Antibody Fv variants against an Actinomycetes multi-ubiquitin domain-containing protein

The starting design is an antibody Fv of 238 residues, modeled against the strands and adjoining loops of a multi-ubiquitin domain-containing protein from Actinomycetes. All structures and binding effects here come from computation, not measurement.

Starting design: VH: QVQLVESGGGVVRPGRSLRLSCAASGFTFSSYDMNWVRQAPGKGLEWVAWISYDGYYKYYRDSVKGRFTISRDDSKNTLYLQMNSLRTEDTAVYYCARDHIVKIDKYNSAAGMDVWGLGTTVTVSS VL: DIVMTQSPLSLSVTPGEPASISCRSSQSLEIMGIVYLLDWYLQKPGHSPQLLIYLASNRASGVPDRFSGSGSGTEYTLKISRVEAEDVGVYYCMQSVQEPQTFGQGTKLEIK

Target, possibly one domain of the full protein: MEAELARRPSGIPVTVNGQRVDLPDREVTGLEIKKAAVQQGVAIEVGFQLSVREGQRYRVIGDGDPIRVHPKQEFIAVAPDDNS

Modelled complex:
């Protein structure tokens, strides 16, 4: 309990493409999420399209869009072009 | 059989409130995101609100934000729409609808609304 | 908001003839790099809407194979290969890529 009062945790654990990514703040932009994922070893590029899972749905998040972050959130980042 | 049945519609004056209920049966209600969709007389379909299966996320069309509240009670297999400060433009048939869950690659995702109720009519007039 | 525009808004078809309805979105409906979150509904007179097509091209359970959907990006089409009397009603496209979810204006299909 004293550690939580003295310092905040270094990150909020989420997943990007099923891999753990620790995010720095409770509110970040879509671009910040992708940058954190790249820095933490997720095989994506910052130009990929980012989506967040809410319920059984996925919502697309733009680079400048703010999003409130909480533990265990699931993100998917994929190339923005069709795979054809 | 999978079924949704709405109730709670009626005729009310502007500024009043109504609570709509949607009773679900024949499926695991707690696994599904749910919607309210309305249709004004002679008009097209209009999405109103959505709630995630765990109730954590709720979204509303702008014209009802602050006035309508979507909720669910999984112990009763029931979806609700609390409609406060009703206006004449809220006059419509109100449907509840279940999100269709499909597998996309390795993920489950909603795609469309595969089960709809019969609708309940709300009339707001002075 | 993503605007969904249907064309035509009304269609009169001789039984046995094909029909085609188009739906255009103001933004791409692509998600996950491989699918398009575009659905088609039929509302028969006096009835609730019913799902016909999901993910642009998949027929919902119980939907006859004379109905087909196609399209990608911002352009989508629903085709009926041979119209039958039971196909009368209003057809709606809908996107669920982003909040708020939005419907097209509807296309009323009638029999000549």
């Amino acid at each position: 309990m004293e550690a939580e009062l003295a310092r905040r945790p270094s990150g909020i654990p989420v997943t990007v493409n099923g891999q753990r990514v620790d995010l720095p703040d409770r509110e970040v932009t879509g671009l910040e999420i992708k940058k954190a994922a790249v820095q933490q070893g997720v095989a994506i590029e910052v130009g990929f399209q980012l989506s967040v899972r809410e319920g059984q749905r996925y919502r697309v998040i733009g680079d400048g869009d703010p999003i409130r972050v909480h533990p265990k959130q699931e993100f998917i980042a994929v190339a923005p072009d069709d795979n054809s | 059989q999978v079924q949704l049945v709405e109730s709670g519609g009626g005729v009310v004056r502007p500024g009043r409130s109504l609570r709509l209920s949607c009773a679900a049966s024949g499926f695991t209600f707690s696994s599904y995101d749910m919607n309210w969709v309305r249709q004004a007389p002679g008009k097209g379909l209009e999405w109103v609100a959505w709630i995630s299966y765990d109730g954590y996320y709720k979204y509303y069309r702008d014209s009802v934000k602050g006035r309508f509240t979507i909720s669910r009670d999984d112990s009763k297999n029931t979806l609700y729409l609390q409609m406060n400060s009703l206006r004449t433009e809220d006059t419509a048939v109100y449907y509840c609808a279940r999100d269709h869950i499909v597998k996309i690659d390795k993920y489950n995702s909603a795609a469309g609304m595969d089960v709809w109720g019969l609708g309940t009519t709300v009339t707001v007039s002075s | 908001d993503i605007v969904m525009t249907q064309s035509p808004l009304s269609l009169s078809v001789t039984p046995g003839e094909p029909a085609s309805i188009s739906c255009r979105s103001s933004q791409s409906l692509e998600i996950m790099g491989i699918v398009y979150l575009l659905d088609w509904y039929l509302q028969k007179p006096g009835h609730s809407p019913q799902l016909l097509i999901y993910l642009a091209s998949n027929r919902a359970s119980g939907v006859p194979d004379r109905f087909s959907g196609s399209g990608s990006g911002t352009e989508y089409t629903l085709k009926i290969s041979r119209v039958e009397a039971e196909d009368v009603g209003v057809y709606y496209c809908m996107q669920s890529v982003q909040e708020p979810q939005t419907f097209g204006q509807g296309t009323k299909l009638e029999i000549k």

Binder residues carry H: (heavy) or L: (light), target residues have no prefix, and numbering is sequential along each chain.

The heavy chain supplies most of the interface. CDR-H1 meets G55 and Q56, while the aromatics of CDR-H2 cover E54 through R57 and reach H70. In CDR-H3, H:D99 forms a salt bridge with R57, and H:Y107 lies against Y58 and I76. The light chain adds nonpolar contacts with Y58 and V60. This design is the first incumbent, the running best against which each variant is compared.

Variant 1. When H:W50Y is modeled, the complex with the target is essentially unaffected. The CDR-H2 tryptophan rests against E54 and R57. Tyrosine keeps the R57 contact and hydrogen-bonds to the E54 backbone, while H:Y59 loses its bond to R59. Gain and loss may cancel, and the incumbent stays.

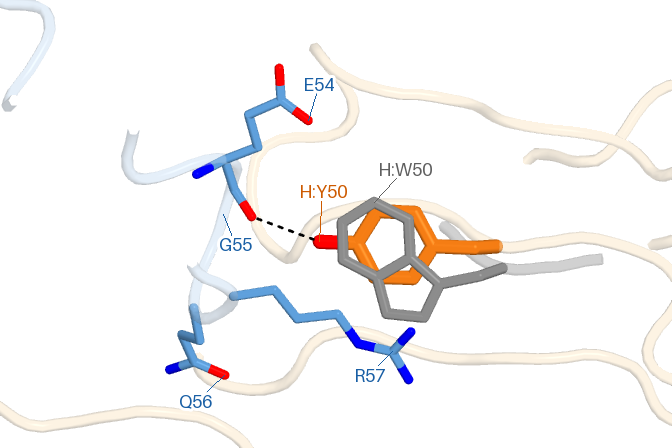
H:W50Y beside target E54 to R57, with the old side chain gray, the new one orange and target residues blue. Each close-up shows one of several predicted models, with close polar atoms joined by dashes; a bond that most other predictions lack is treated as absent in the text.

Variant 2. H:Y57E against the target: strongly unfavorable in the prediction. This CDR-H2 tyrosine lies against E54 and hydrogen-bonds to H70. The variant cannot be placed reliably, so its contacts are unknown. Removing the ring and bringing a carboxylate close to E54 are plausible causes.

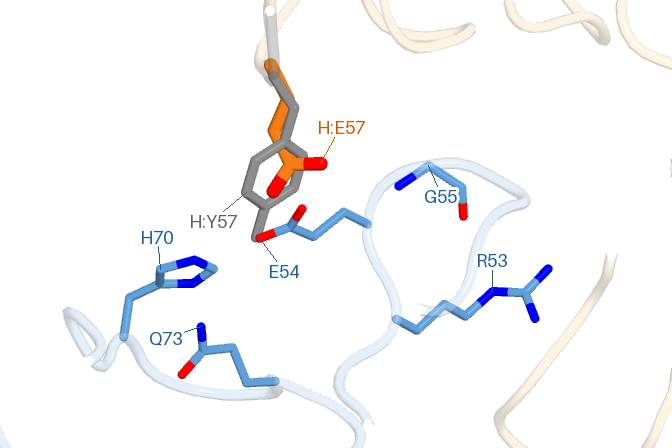
H:Y57E superimposed on the earlier design's pose, near target E54, H70 and Q73.

Variant 3. The short version for H:A110T: better predicted binding. The CDR-H3 alanine makes a backbone-to-backbone hydrogen bond with Q56, whereas threonine nestles against Q56 and R57. R57 switches its salt bridge from H:D99 to L:E99, and H:I101 leaves Q56. The branched side chain may fill this space better, though the rearrangement could also contribute. This variant becomes the incumbent.

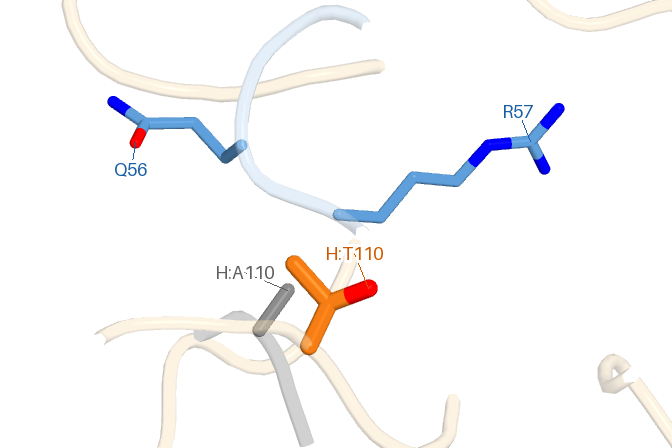
H:A110T with target Q56 and R57.

Variant 4. The H:N108D variant is predicted to bind the target far worse. The CDR-H3 asparagine hydrogen-bonds to R53 through its backbone, and the variant has no dependable modeled position. Aspartate could make the same backbone bond, so that contact does not explain the result.

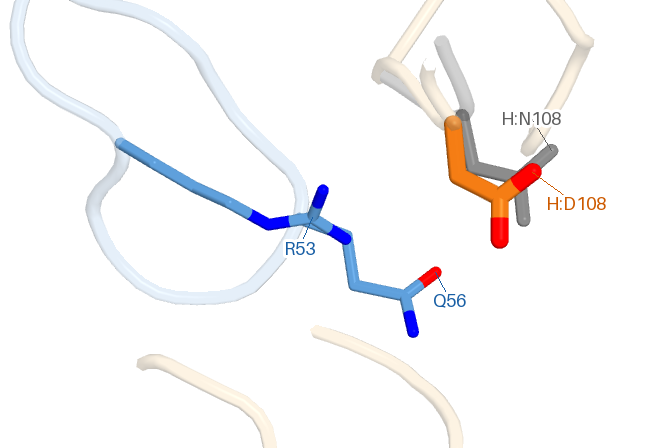
H:N108D with target R53 and Q56.

Variant 5. Consequence of H:D33H: greatly weakened binding, as computed. The CDR-H1 aspartate fits against G55 and Q56 and hydrogen-bonds to the Q56 backbone. With histidine, the binding geometry is uncertain. The bulkier ring may be unable to reproduce this close polar fit.

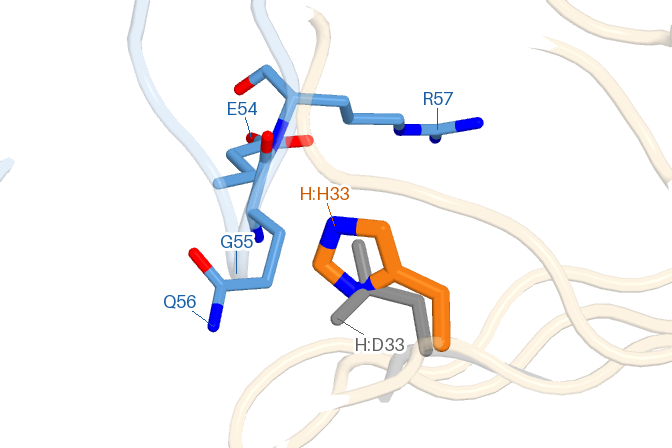
H:D33H superimposed on the earlier design's pose, beside target E54 to R57.

Variant 6. The verdict on L:E30L is improved predicted binding. The CDR-L1 glutamate hydrogen-bonds to the D81 backbone but also brings two negative charges together. Leucine keeps the position's backbone bond to Q49 and touches P80. L:G33 gains a backbone bond with D81, while L:Y36 loses its bond to that residue. Relief of charge repulsion is the likely benefit, and the mutation is carried forward.

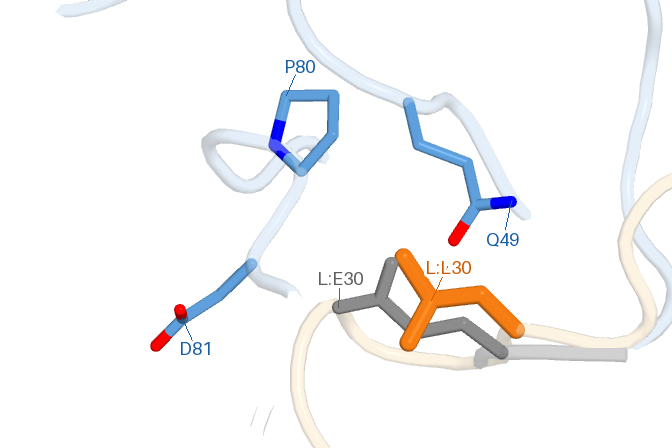
L:E30L with target Q49, P80 and D81.

Variant 7. When L:Y36R is modeled, the complex is strongly destabilized. The CDR-L1 tyrosine only grazes D81 and N83, and arginine finds no lasting partner despite the nearby acids. The bonds from H:S109 to Y58 and from L:G33 to D81 disappear, suggesting that the ring helps position the neighboring binder loops.

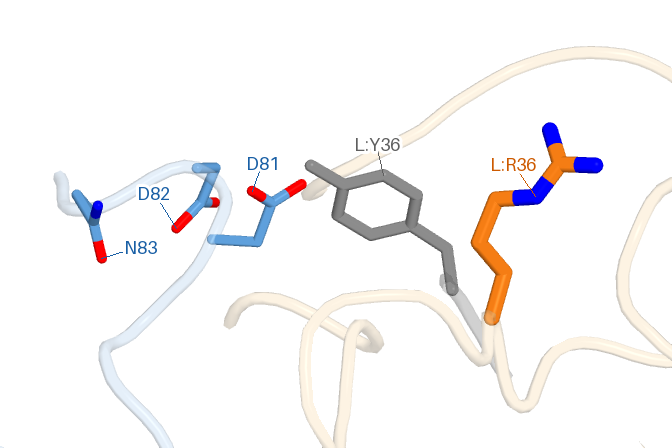
L:Y36R with target D81, D82 and N83.

Variant 8. L:I34V against the target: no appreciable predicted effect. Isoleucine in CDR-L1 just brushes D81, and the shorter valine makes no consistent contact. The backbone bond between L:G33 and D81 is lost at little apparent cost. The incumbent keeps isoleucine.

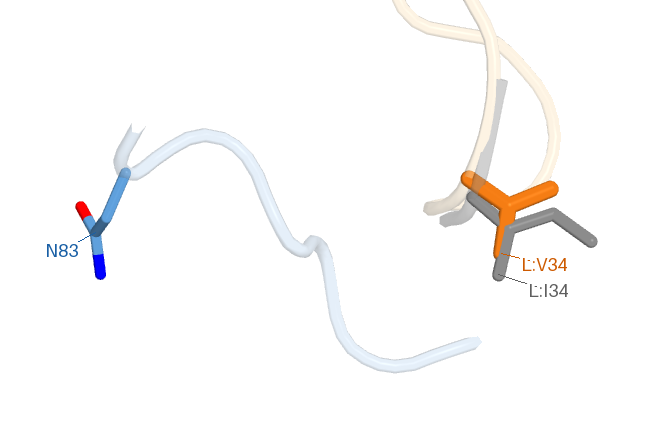
L:I34V with target N83.

Variant 9. The short version for H:Y56S: little change expected in binding. The CDR-H2 tyrosine leans on H70, while serine has no regular contact with the target. This ring appears dispensable, but removing it brings no gain, so the incumbent stands.

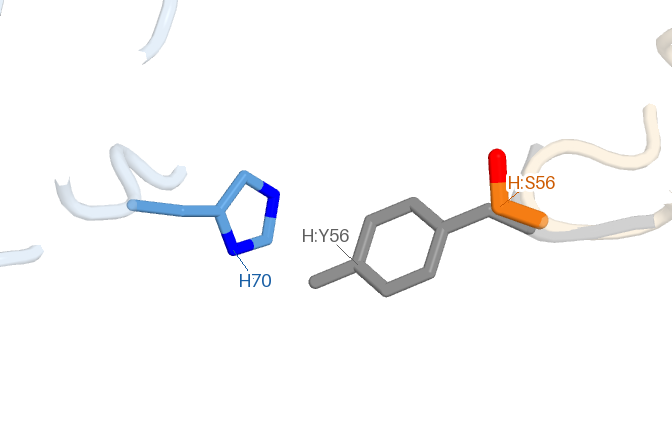
H:Y56S with target H70.

Variant 10. The L:M32F variant binds the target better, according to the prediction. At this CDR-L1 position, both residues lie against Y58 and make a backbone bond to Q49. The L:G33 bond to D81 is lost. No new contact explains the gain, though a rigid aromatic ring may suit Y58 better than flexible methionine does. The mutation joins the incumbent.

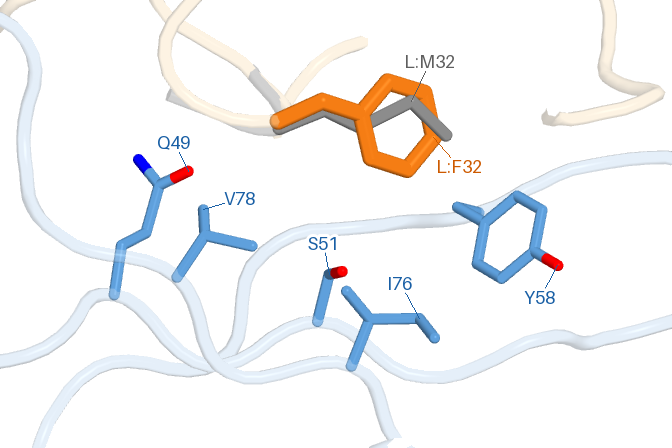
L:M32F with target Q49, S51, Y58, I76 and V78.

Variant 11. Consequence of H:Y107R: weakened binding in the model. Arginine retains the CDR-H3 tyrosine's contacts with Y58 and I76. L:F32 now reaches I76, but H:S109 loses its bond to the Y58 backbone. A flexible, charged chain probably covers this largely nonpolar patch less well than a ring.

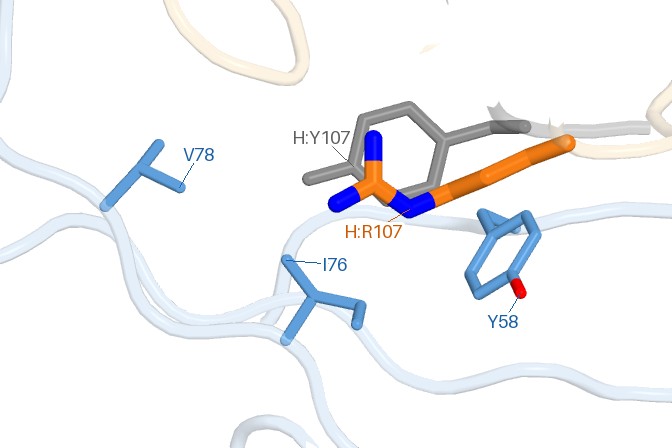
H:Y107R with target Y58, I76 and V78.

Variant 12. The verdict on H:S109I is reduced predicted binding. Serine in CDR-H3 hydrogen-bonds to the Y58 backbone, whereas isoleucine has no hydroxyl and holds no stable contact. H:N108 lets go of R53, and H:T110 of Q56 and R57. New contacts from H:I101 to Q56 and from L:F32 to S51 and I76 do not compensate. The extra bulk may displace the loop.

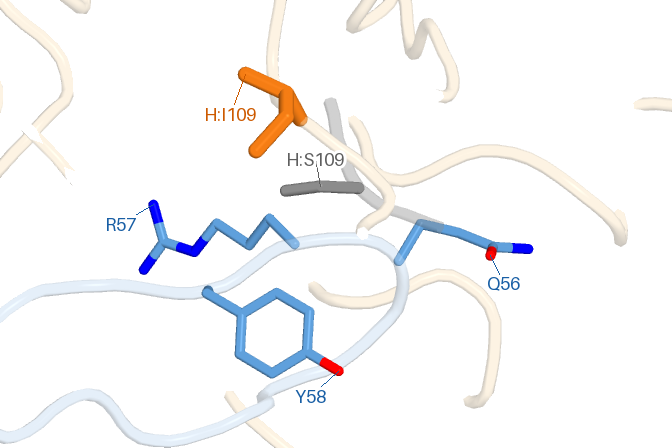
H:S109I with target Q56, R57 and Y58.

Variant 13. When L:L30G is modeled, the complex is about as stable as before. Leucine, which touches D81 in the incumbent, gives way to a glycine that keeps only the backbone bond to Q49, while L:F32 gains contact with I76. This supports the idea that L:E30L helps mainly by removing the acid. Leucine stays.

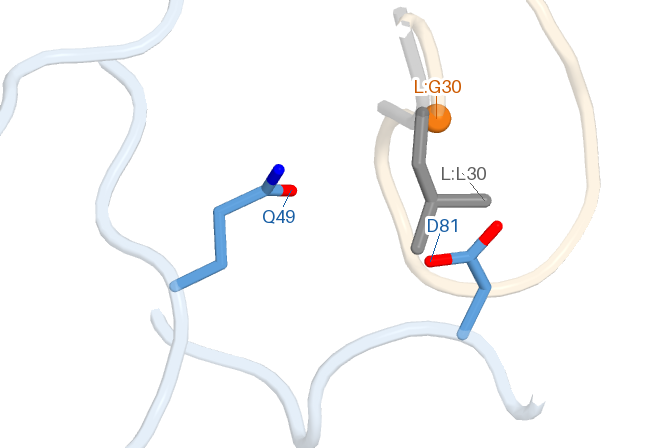
L:L30G with target Q49 and D81.

Variant 14. L:Q101P against the target: roughly neutral, as computed. In the incumbent, this CDR-L3 glutamine has only marginal contact with R57, and proline has none that persists. There seems to be little to lose here, and the mutation is not carried forward.

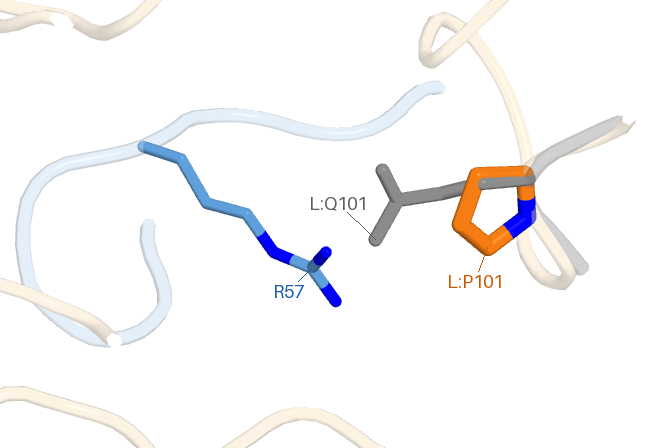
L:Q101P with target R57.

Variant 15. The short version for H:Y53Q: about the same predicted binding. Glutamine covers G55 and Q56 as the CDR-H2 tyrosine does, although L:F32 loses its backbone bond to Q49. Contact from this position apparently needs no aromatic ring. The incumbent is unchanged.

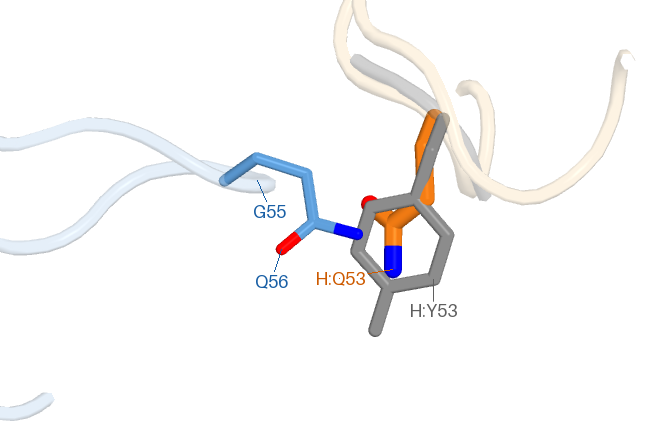
H:Y53Q with target G55 and Q56.

Variant 16. The H:Y53D variant is expected to bind the target about equally well. Aspartate also sits against G55 and Q56 and adds a hydrogen bond to Q56, while H:S31 loses its backbone bond to that residue. One bond may simply replace the other. Tyrosine is retained.

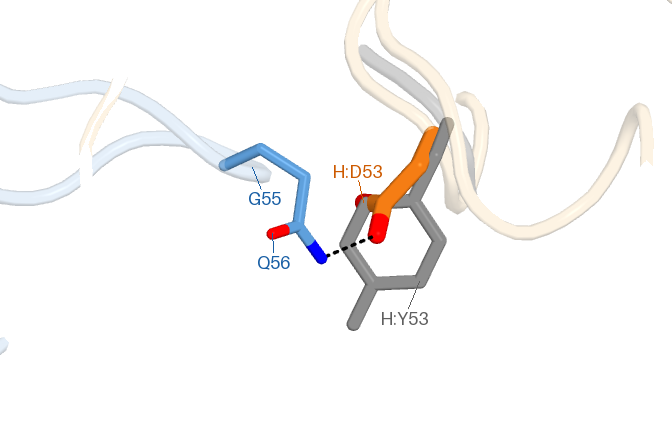
H:Y53D with target G55 and Q56.

Variant 17. Consequence of H:Y107N: greatly weakened predicted binding. Asparagine scarcely reaches Y58 and I76, which tyrosine covers. As with arginine, L:F32 gains I76 and H:S109 loses its bond to Y58. The order of tyrosine, then arginine, then asparagine suggests that both reach and nonpolar surface matter.

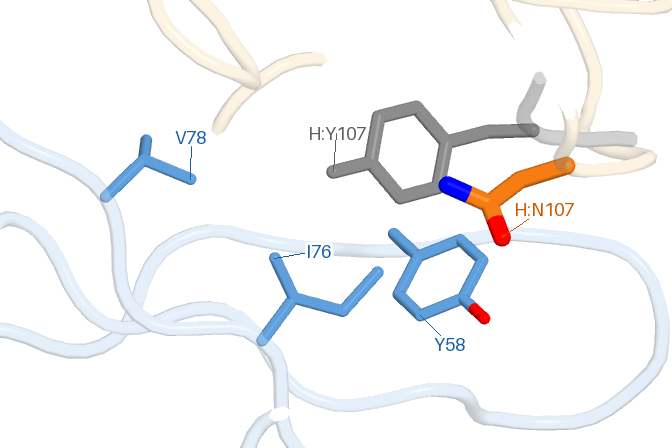
H:Y107N with target Y58, I76 and V78.

The best design overall is variant 10, which carries H:A110T/L:E30L/L:M32F. It is predicted to bind far better than the start, and its interface is modeled with confidence.

Final design: VH: QVQLVESGGGVVRPGRSLRLSCAASGFTFSSYDMNWVRQAPGKGLEWVAWISYDGYYKYYRDSVKGRFTISRDDSKNTLYLQMNSLRTEDTAVYYCARDHIVKIDKYNSTAGMDVWGLGTTVTVSS VL: DIVMTQSPLSLSVTPGEPASISCRSSQSLLIFGIVYLLDWYLQKPGHSPQLLIYLASNRASGVPDRFSGSGSGTEYTLKISRVEAEDVGVYYCMQSVQEPQTFGQGTKLEIK

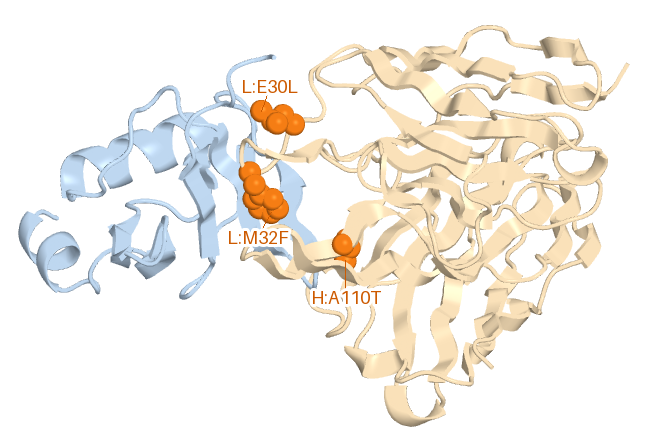
The whole final complex, with the target pale blue, the binder pale orange and the side chains of H:A110T/L:E30L/L:M32F as orange spheres.

The predictions favor a binder that follows the target closely from R53 to V60. Around Y58, they favor aromatic side chains at H:Y107, which also covers I76, and at L:F32. Along the turn at G55 and Q56 and its flanking strands, they favor compact polar residues: H:D33 and H:S109 bond to the target backbone, neutral H:N108 sits by R53, and H:T110 fits against Q56 and R57. L:E99 pairs with R57, and H:Y57 spans E54 and H70. H:Y36 is not part of this picture, but L:Y36 is worth keeping despite its slight direct contact.

The predictions disfavor the acids tried at H:57, H:108 and L:30, the bulkier replacements at H:33 and H:109, arginine at L:36, and loss of the ring at H:107. H:50, H:53, H:56, L:34 and L:101 tolerate the mutations tried, with no predicted gain in binding.